User: An exposed phenylalanine on a helix marks this site on a bacterial polymerase beta nucleotidyltransferase domain-containing protein.

The target sequence: MLITDIKKLLSSVFEKVGIVQFAYFFGSVAKGDNTNLSDIDIAVYLRDVDPMAVFDVKLSLHGDICRALNRNDVDLVVLNTVANNMLIEDIIRHGIVIYDMDSNARENYEVTSLHQAIDFKTQRLAIMGV

The starting minibinder: NKALLKYALQVAPHFFTIPKDLLKRFYRQWARENGSDVSFEEFYDVLLAVSLIYRALKALLENQ

Predicted complex (target, then binder):
Amino acid sequence: MLITDIKKLLSSVFEKVGIVQFAYFFGSVAKGDNTNLSDIDIAVYLRDVDPMAVFDVKLSLHGDICRALNRNDVDLVVLNTVANNMLIEDIIRHGIVIYDMDSNARENYEVTSLHQAIDFKTQRLAIMGV
Amino acid sequence: NKALLKYALQVAPHFFTIPKDLLKRFYRQWARENGSDVSFEEFYDVLLAVSLIYRALKALLENQ
């Protein structure tokens, strides 16, 4: 499945849901993996979401994405609640933006997240005495 | 475990409607997102326990 097909099919889903601020396609594409059996990895950032409602949104959105792509091998990451800074950095650095309703918000999120990842690595090196 | 209990509380209203294969996929994502080495068996047992408590409490509230 081509990235342009994913963008086209998922744009309608994200527009209908209304709270998706931006989204990435990531994973095997960043590594050049040619297998069609690889999972489809999607990351979304949600605006104005109650943290207690995040799973409800994730469950519904995951189903909508699977239906739109006619696939059941979709992994959906909701960036708002990810604690793993290295995962966020990987998505930002190697992912492909497939939906963007607020470029200023996305760029600010990316800068802040990369700064946090750099700070984490710097603190780790300082602890190790290098 | 605090992260797991927090997640379990969010899942509880839906737990019995989620196919096990989809729950395994959510487990892999949750474990990756939290850097957790909790097994799927432990993950499932916690979600089930919290979901049963949720269902019991919901039934009590509806019977008043």

How do they meet?

Advisor: Every structure and outcome here is a prediction, with no measured affinity behind it. That phenylalanine, target Phe55, is surrounded by binder Tyr7, Val11 and His14 from helix 1, Ile18 from a loop, and Phe26 from helix 2. Also on helix 2, Arg25 pairs with target Asp39 and Asp75, while Arg32 and Glu33 hydrogen-bond to the target loop around Asn84.

User: Taking the best design so far as the parent each time, what does p.His14Lys do?

Advisor: The predicted effect is neutral, so the parent stays. His14 lies against target Phe55 and Leu59 and hydrogen-bonds to Asp56. Lysine could in principle pair with that aspartate, but the variant has no reliable placement.

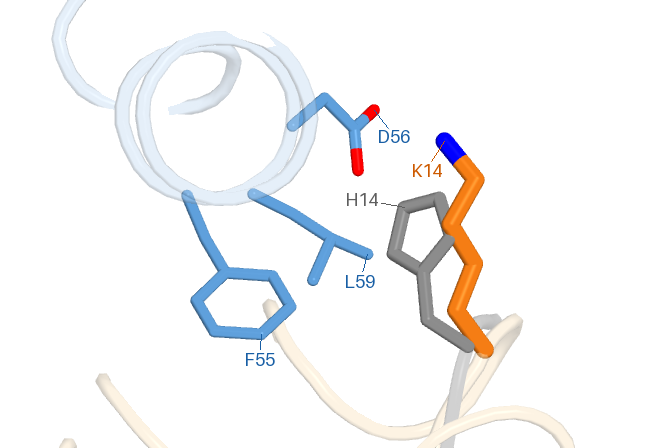
The p.His14Lys change, old side chain gray and new orange, with target Phe55, Asp56 and Leu59 in blue. These views use one predicted model apiece and draw its polar contacts as dashes; the discussion ignores those that don't recur across predictions.

User: What about p.Phe26Arg with p.Glu33Lys?

Advisor: This variant is a poorer predicted binder. Binder Phe26 touches target Phe55, Lys58, Leu59 and His62, while Glu33 meets Val77 and Val82. Added positive charge near Lys58 may be unwelcome, though the new arrangement is uncertain and neither change is isolated.

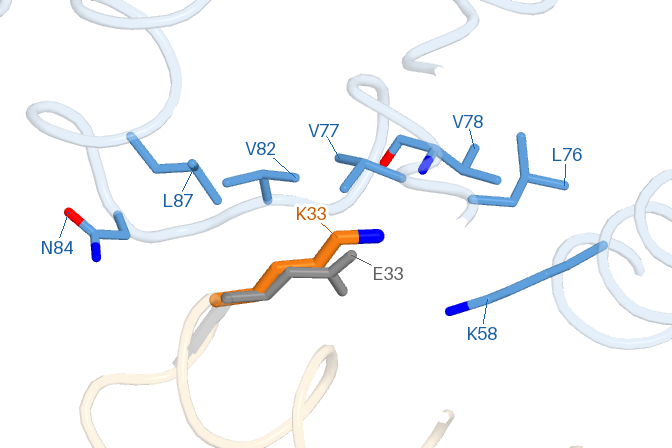
The p.Glu33Lys change on the parent's pose, near target Lys58, Val77 and Val82.

User: And p.His14Phe with p.Gln29Tyr?

Advisor: The calculation disfavors the pair. Phenylalanine cannot make histidine's hydrogen bond to target Asp56, and tyrosine may crowd target Asp75, where helix 2's Gln29 rests. Without a dependable pose, both explanations are inferences.

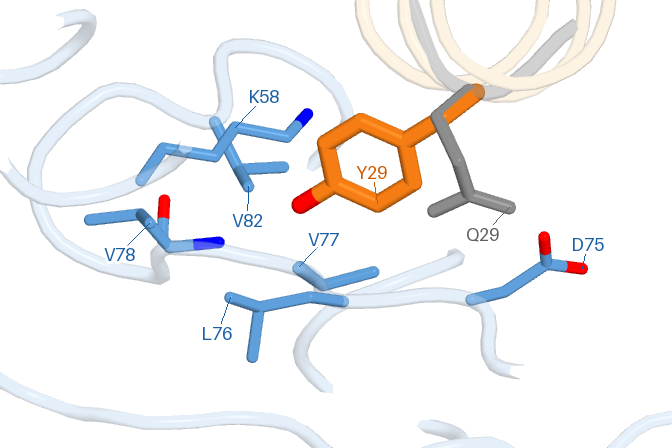
The p.Gln29Tyr change on the parent's pose, near target Lys58, Asp75 and Val77.

User: How does p.Gln29Ile fare?

Advisor: It gives a far better predicted binder and becomes the parent. Isoleucine keeps the contact with target Asp75 and adds Val77, plausibly a good partner for its branched hydrocarbon. Elsewhere, binder Gln10 gains contact with target Met52 and a hydrogen bond to the Phe55 backbone, and binder Glu33 forms a salt bridge with Lys58.

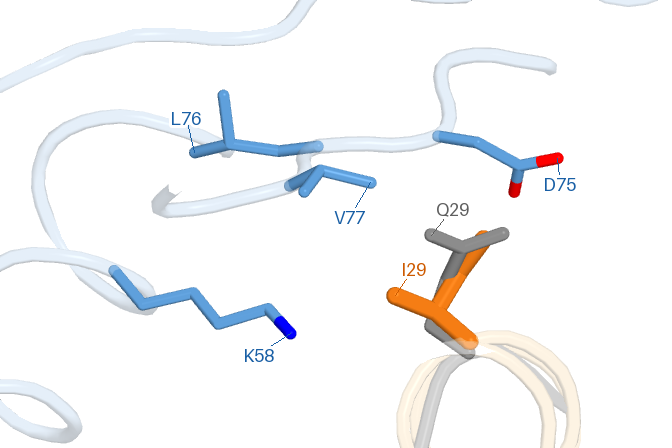
The p.Gln29Ile change beside target Asp75 and Val77.

User: What follows from p.Tyr7Met with p.Arg32Thr?

Advisor: The predicted effect is strongly negative, leaving no trustworthy pose. Methionine removes a ring from beside target Phe55, and threonine probably lacks arginine's reach to target Leu87. Either loss could be responsible.

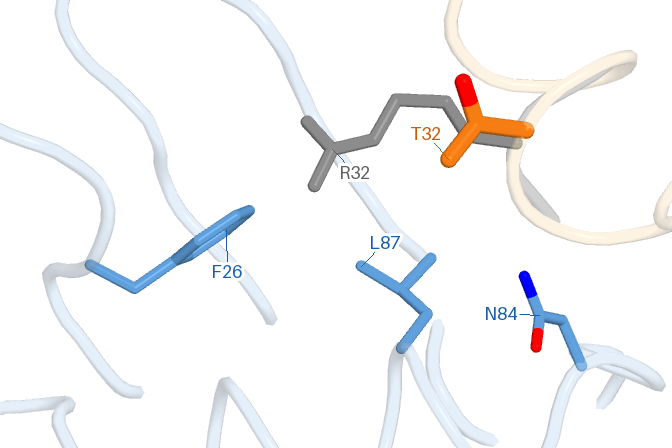
The p.Arg32Thr change on the parent's pose, near target Phe26, Asn84 and Leu87.

User: And p.Gly35Ala, in the loop after helix 2?

Advisor: It is computed to be very unfavorable. Gly35 only grazes target Asn84, and the variant's placement is uncertain, so contacts explain little. The loop may need a backbone shape that glycine adopts more easily.

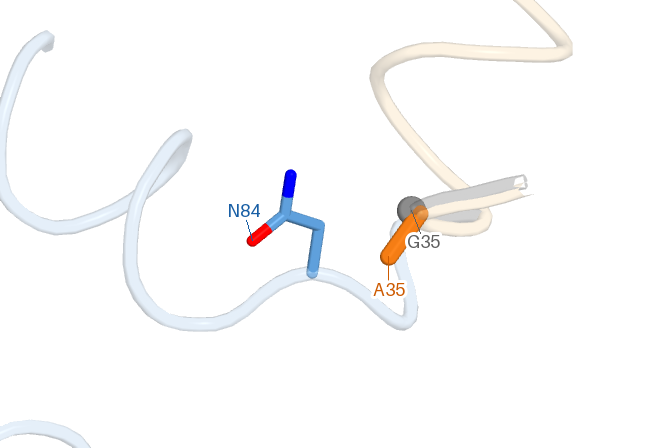
The p.Gly35Ala change on the parent's pose, beside target Asn84.

User: What does p.Gln10His do?

Advisor: It makes a much poorer predicted binder. Histidine still touches target Met52 but loses both the packing against Phe55 and the hydrogen bond to its backbone. Glutamine's flexible amide seems to reach where the ring cannot.

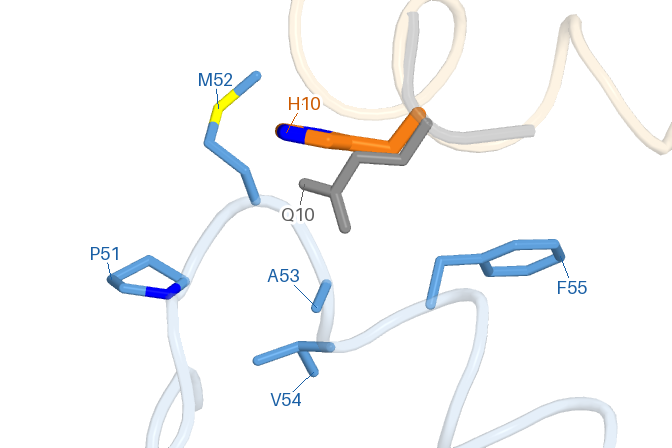
The p.Gln10His change beside target Met52 and Phe55.

User: How about p.Gln10Lys with p.Glu33Asp?

Advisor: This pair is heavily disfavored by the calculation, and its contacts are unresolved. Lysine replaces the amide that bonds to target Phe55. Aspartate keeps Glu33's charge but, being one carbon shorter, may fall short of target Lys58 and Val82.

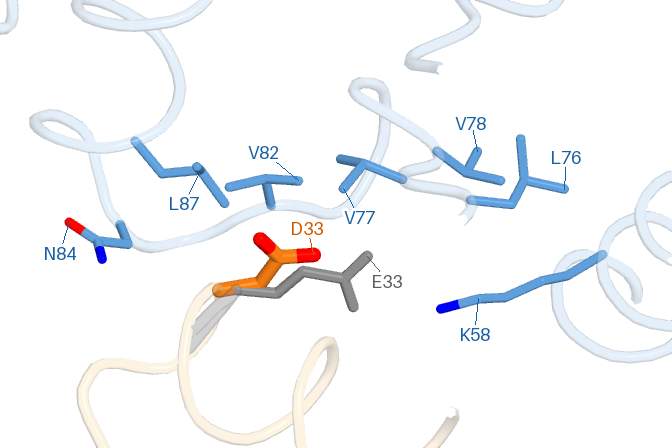
The p.Glu33Asp change on the parent's pose, near target Lys58, Val82 and Asn84.

User: And p.Lys6Phe, on helix 1?

Advisor: The predicted effect is positive, and the change is carried forward. Lys6 has no lasting contact, whereas phenylalanine settles against target Pro51 and Met52, probably extending the hydrophobic patch around Phe55.

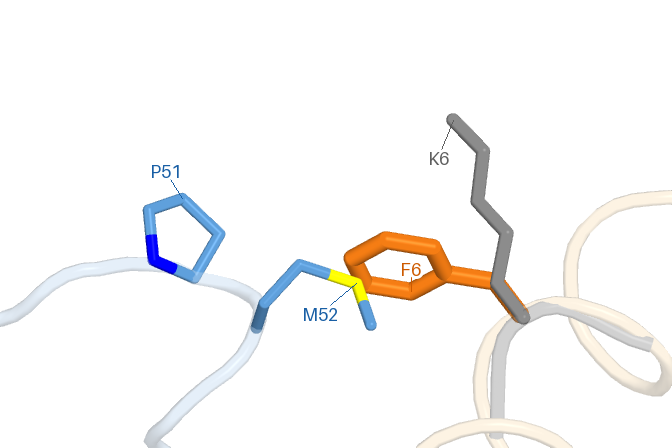
The p.Lys6Phe change beside target Pro51 and Met52.

User: What happens with p.His14Glu and p.Arg32Pro?

Advisor: Together they are computed to be highly unfavorable, with no clear binding arrangement. Glutamate may repel target Asp56, histidine's hydrogen-bond partner. Proline may distort helix 2 where Arg32 meets target Asn84 and Leu87.

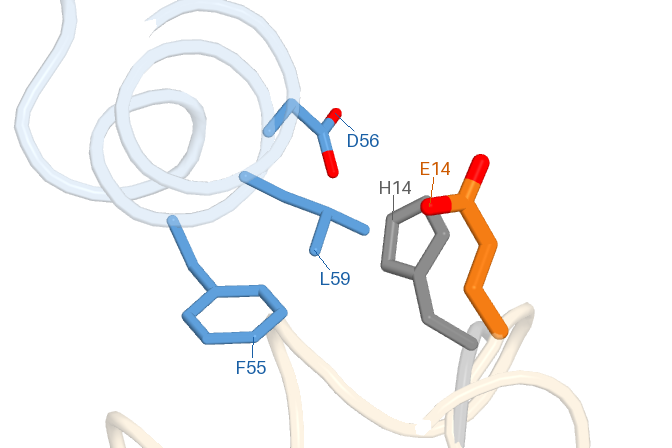
The p.His14Glu change on the parent's pose, near target Phe55, Asp56 and Leu59.

User: And p.Phe6Glu with p.Leu22Thr?

Advisor: The variant is a far poorer predicted binder and cannot be placed reliably. It gives up the ring against target Pro51 and Met52. Leu22, on helix 2, only brushes target Leu59 and His62, so any cost there may involve the binder's own fold.

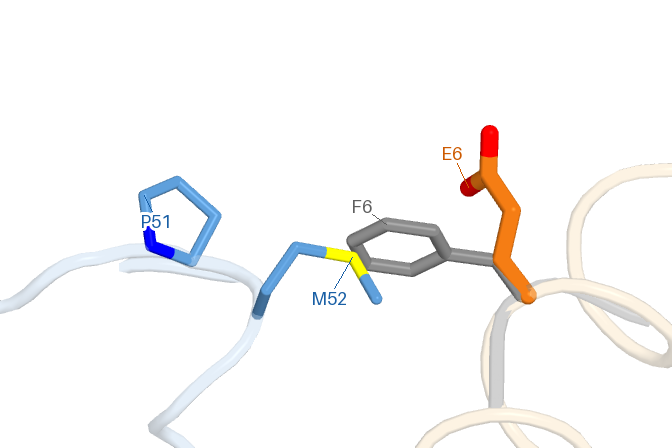
The p.Phe6Glu change of this pair, beside target Pro51 and Met52.

User: What about p.Phe6Glu alone?

Advisor: Its predicted effect is negative, though less so than the pair's. Like the earlier lysine, glutamate finds no steady partner, suggesting that target Pro51 and Met52 prefer a nonpolar neighbor. The comparison also implies that p.Leu22Thr adds a cost.

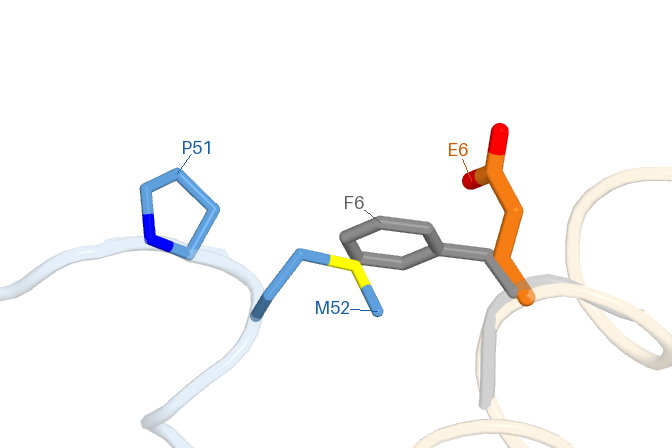
The p.Phe6Glu change alone, beside target Pro51 and Met52.

User: How does p.Ile29Trp compare?

Advisor: The calculation strongly disfavors it. Isoleucine fits against target Asp75 and Val77, while the tryptophan variant has no convincing pose. Excess bulk is a plausible cause, consistent with the earlier pair containing tyrosine here.

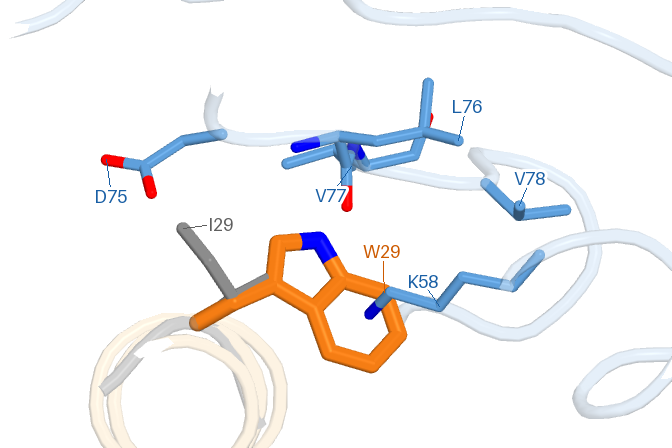
The p.Ile29Trp change on the parent's pose, near target Lys58, Asp75 and Val77.

User: And p.Tyr7Phe with p.Ile29Asp?

Advisor: This variant is favored by the calculation and becomes the parent. Phe7 keeps a ring against target Phe55. Asp29 gives up target Val77 and sits near the like-charged Asp75, but forms a salt bridge with Lys58, which may compensate. Binder Glu33 loses its own bridge to that lysine, binder Phe26 gains contact with it, and Arg32 now touches the target's Phe26 and pairs with Asp41. Neither change can be credited alone.

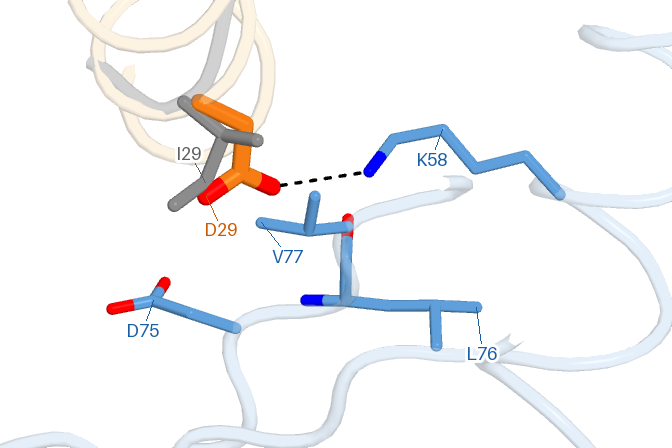
The p.Ile29Asp change beside target Lys58, Asp75 and Val77.

User: What about p.Phe6Glu with p.Phe26Ala?

Advisor: The predicted effect is large and negative, and the pose is uncertain. Alanine removes the binder ring spanning target Phe55, Lys58, Leu59 and His62. Since p.Phe6Glu alone costs less in the previous parent, that ring probably matters too.

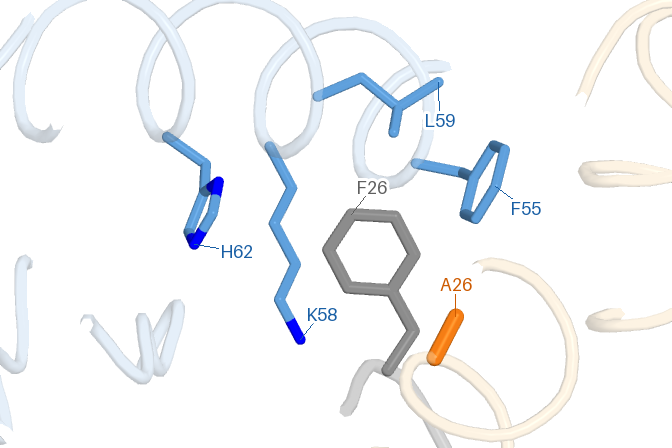
The p.Phe26Ala change beside target Phe55, Lys58, Leu59 and His62.

User: And p.Arg25Lys?

Advisor: It yields a much poorer predicted binder. Lysine retains the salt bridges to target Asp39 and Asp75 and still touches Val74, but loses the packing against Asp73 and Asp75. Arginine's broad, flat tip apparently supplies more than charge.

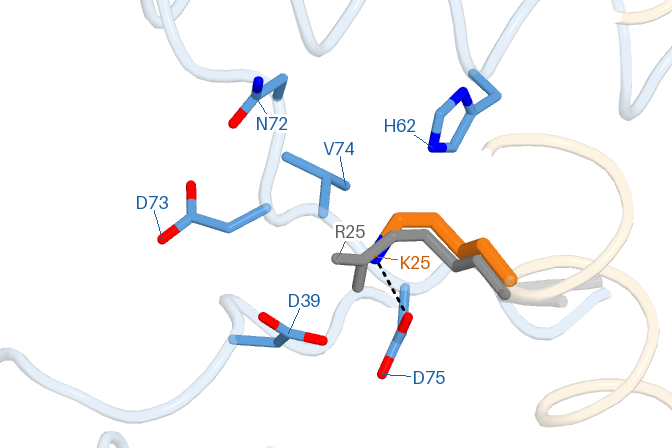
The p.Arg25Lys change beside target Asp39, Asp73, Val74 and Asp75.

User: Which design comes out best overall?

Advisor: The one carrying p.Lys6Phe, p.Tyr7Phe and p.Gln29Asp relative to the start. It is a far better predicted binder than the starting design, with a confidently modelled interface.

Its sequence: NKALLFFALQVAPHFFTIPKDLLKRFYRDWARENGSDVSFEEFYDVLLAVSLIYRALKALLENQ

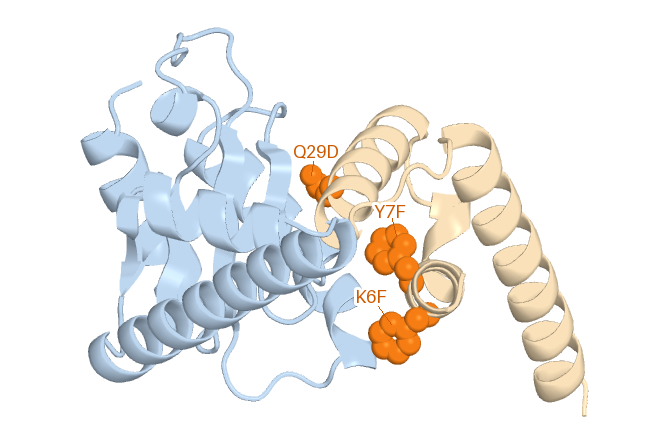
The final complex, target pale blue and binder pale orange, with side chains that differ from the start as orange spheres.

User: What does this target want from a binder?

Advisor: The predictions favor a nonpolar cover over target Phe55, built from binder Phe7, Val11, Ile18 and Phe26, with Phe6 extending it to Pro51 and Met52. At its edges, binder Gln10 and His14 supply hydrogen bonds, although lysine at position 14 ranks about the same.

Along helix 2, they favor Arg25 against the target's aspartates and a modestly sized residue at position 29: isoleucine reaching Val77 or, alongside Phe7, aspartate pairing with Lys58. Binder Arg32 and Glu33 hold the target's Asn84 loop, though they are only varied together with other positions.

The calculations argue against charge at binder position 6, histidine at 10, lysine at 25 and tryptophan at 29. They also favor keeping Gly35 and probably Leu22, little as either touches the target.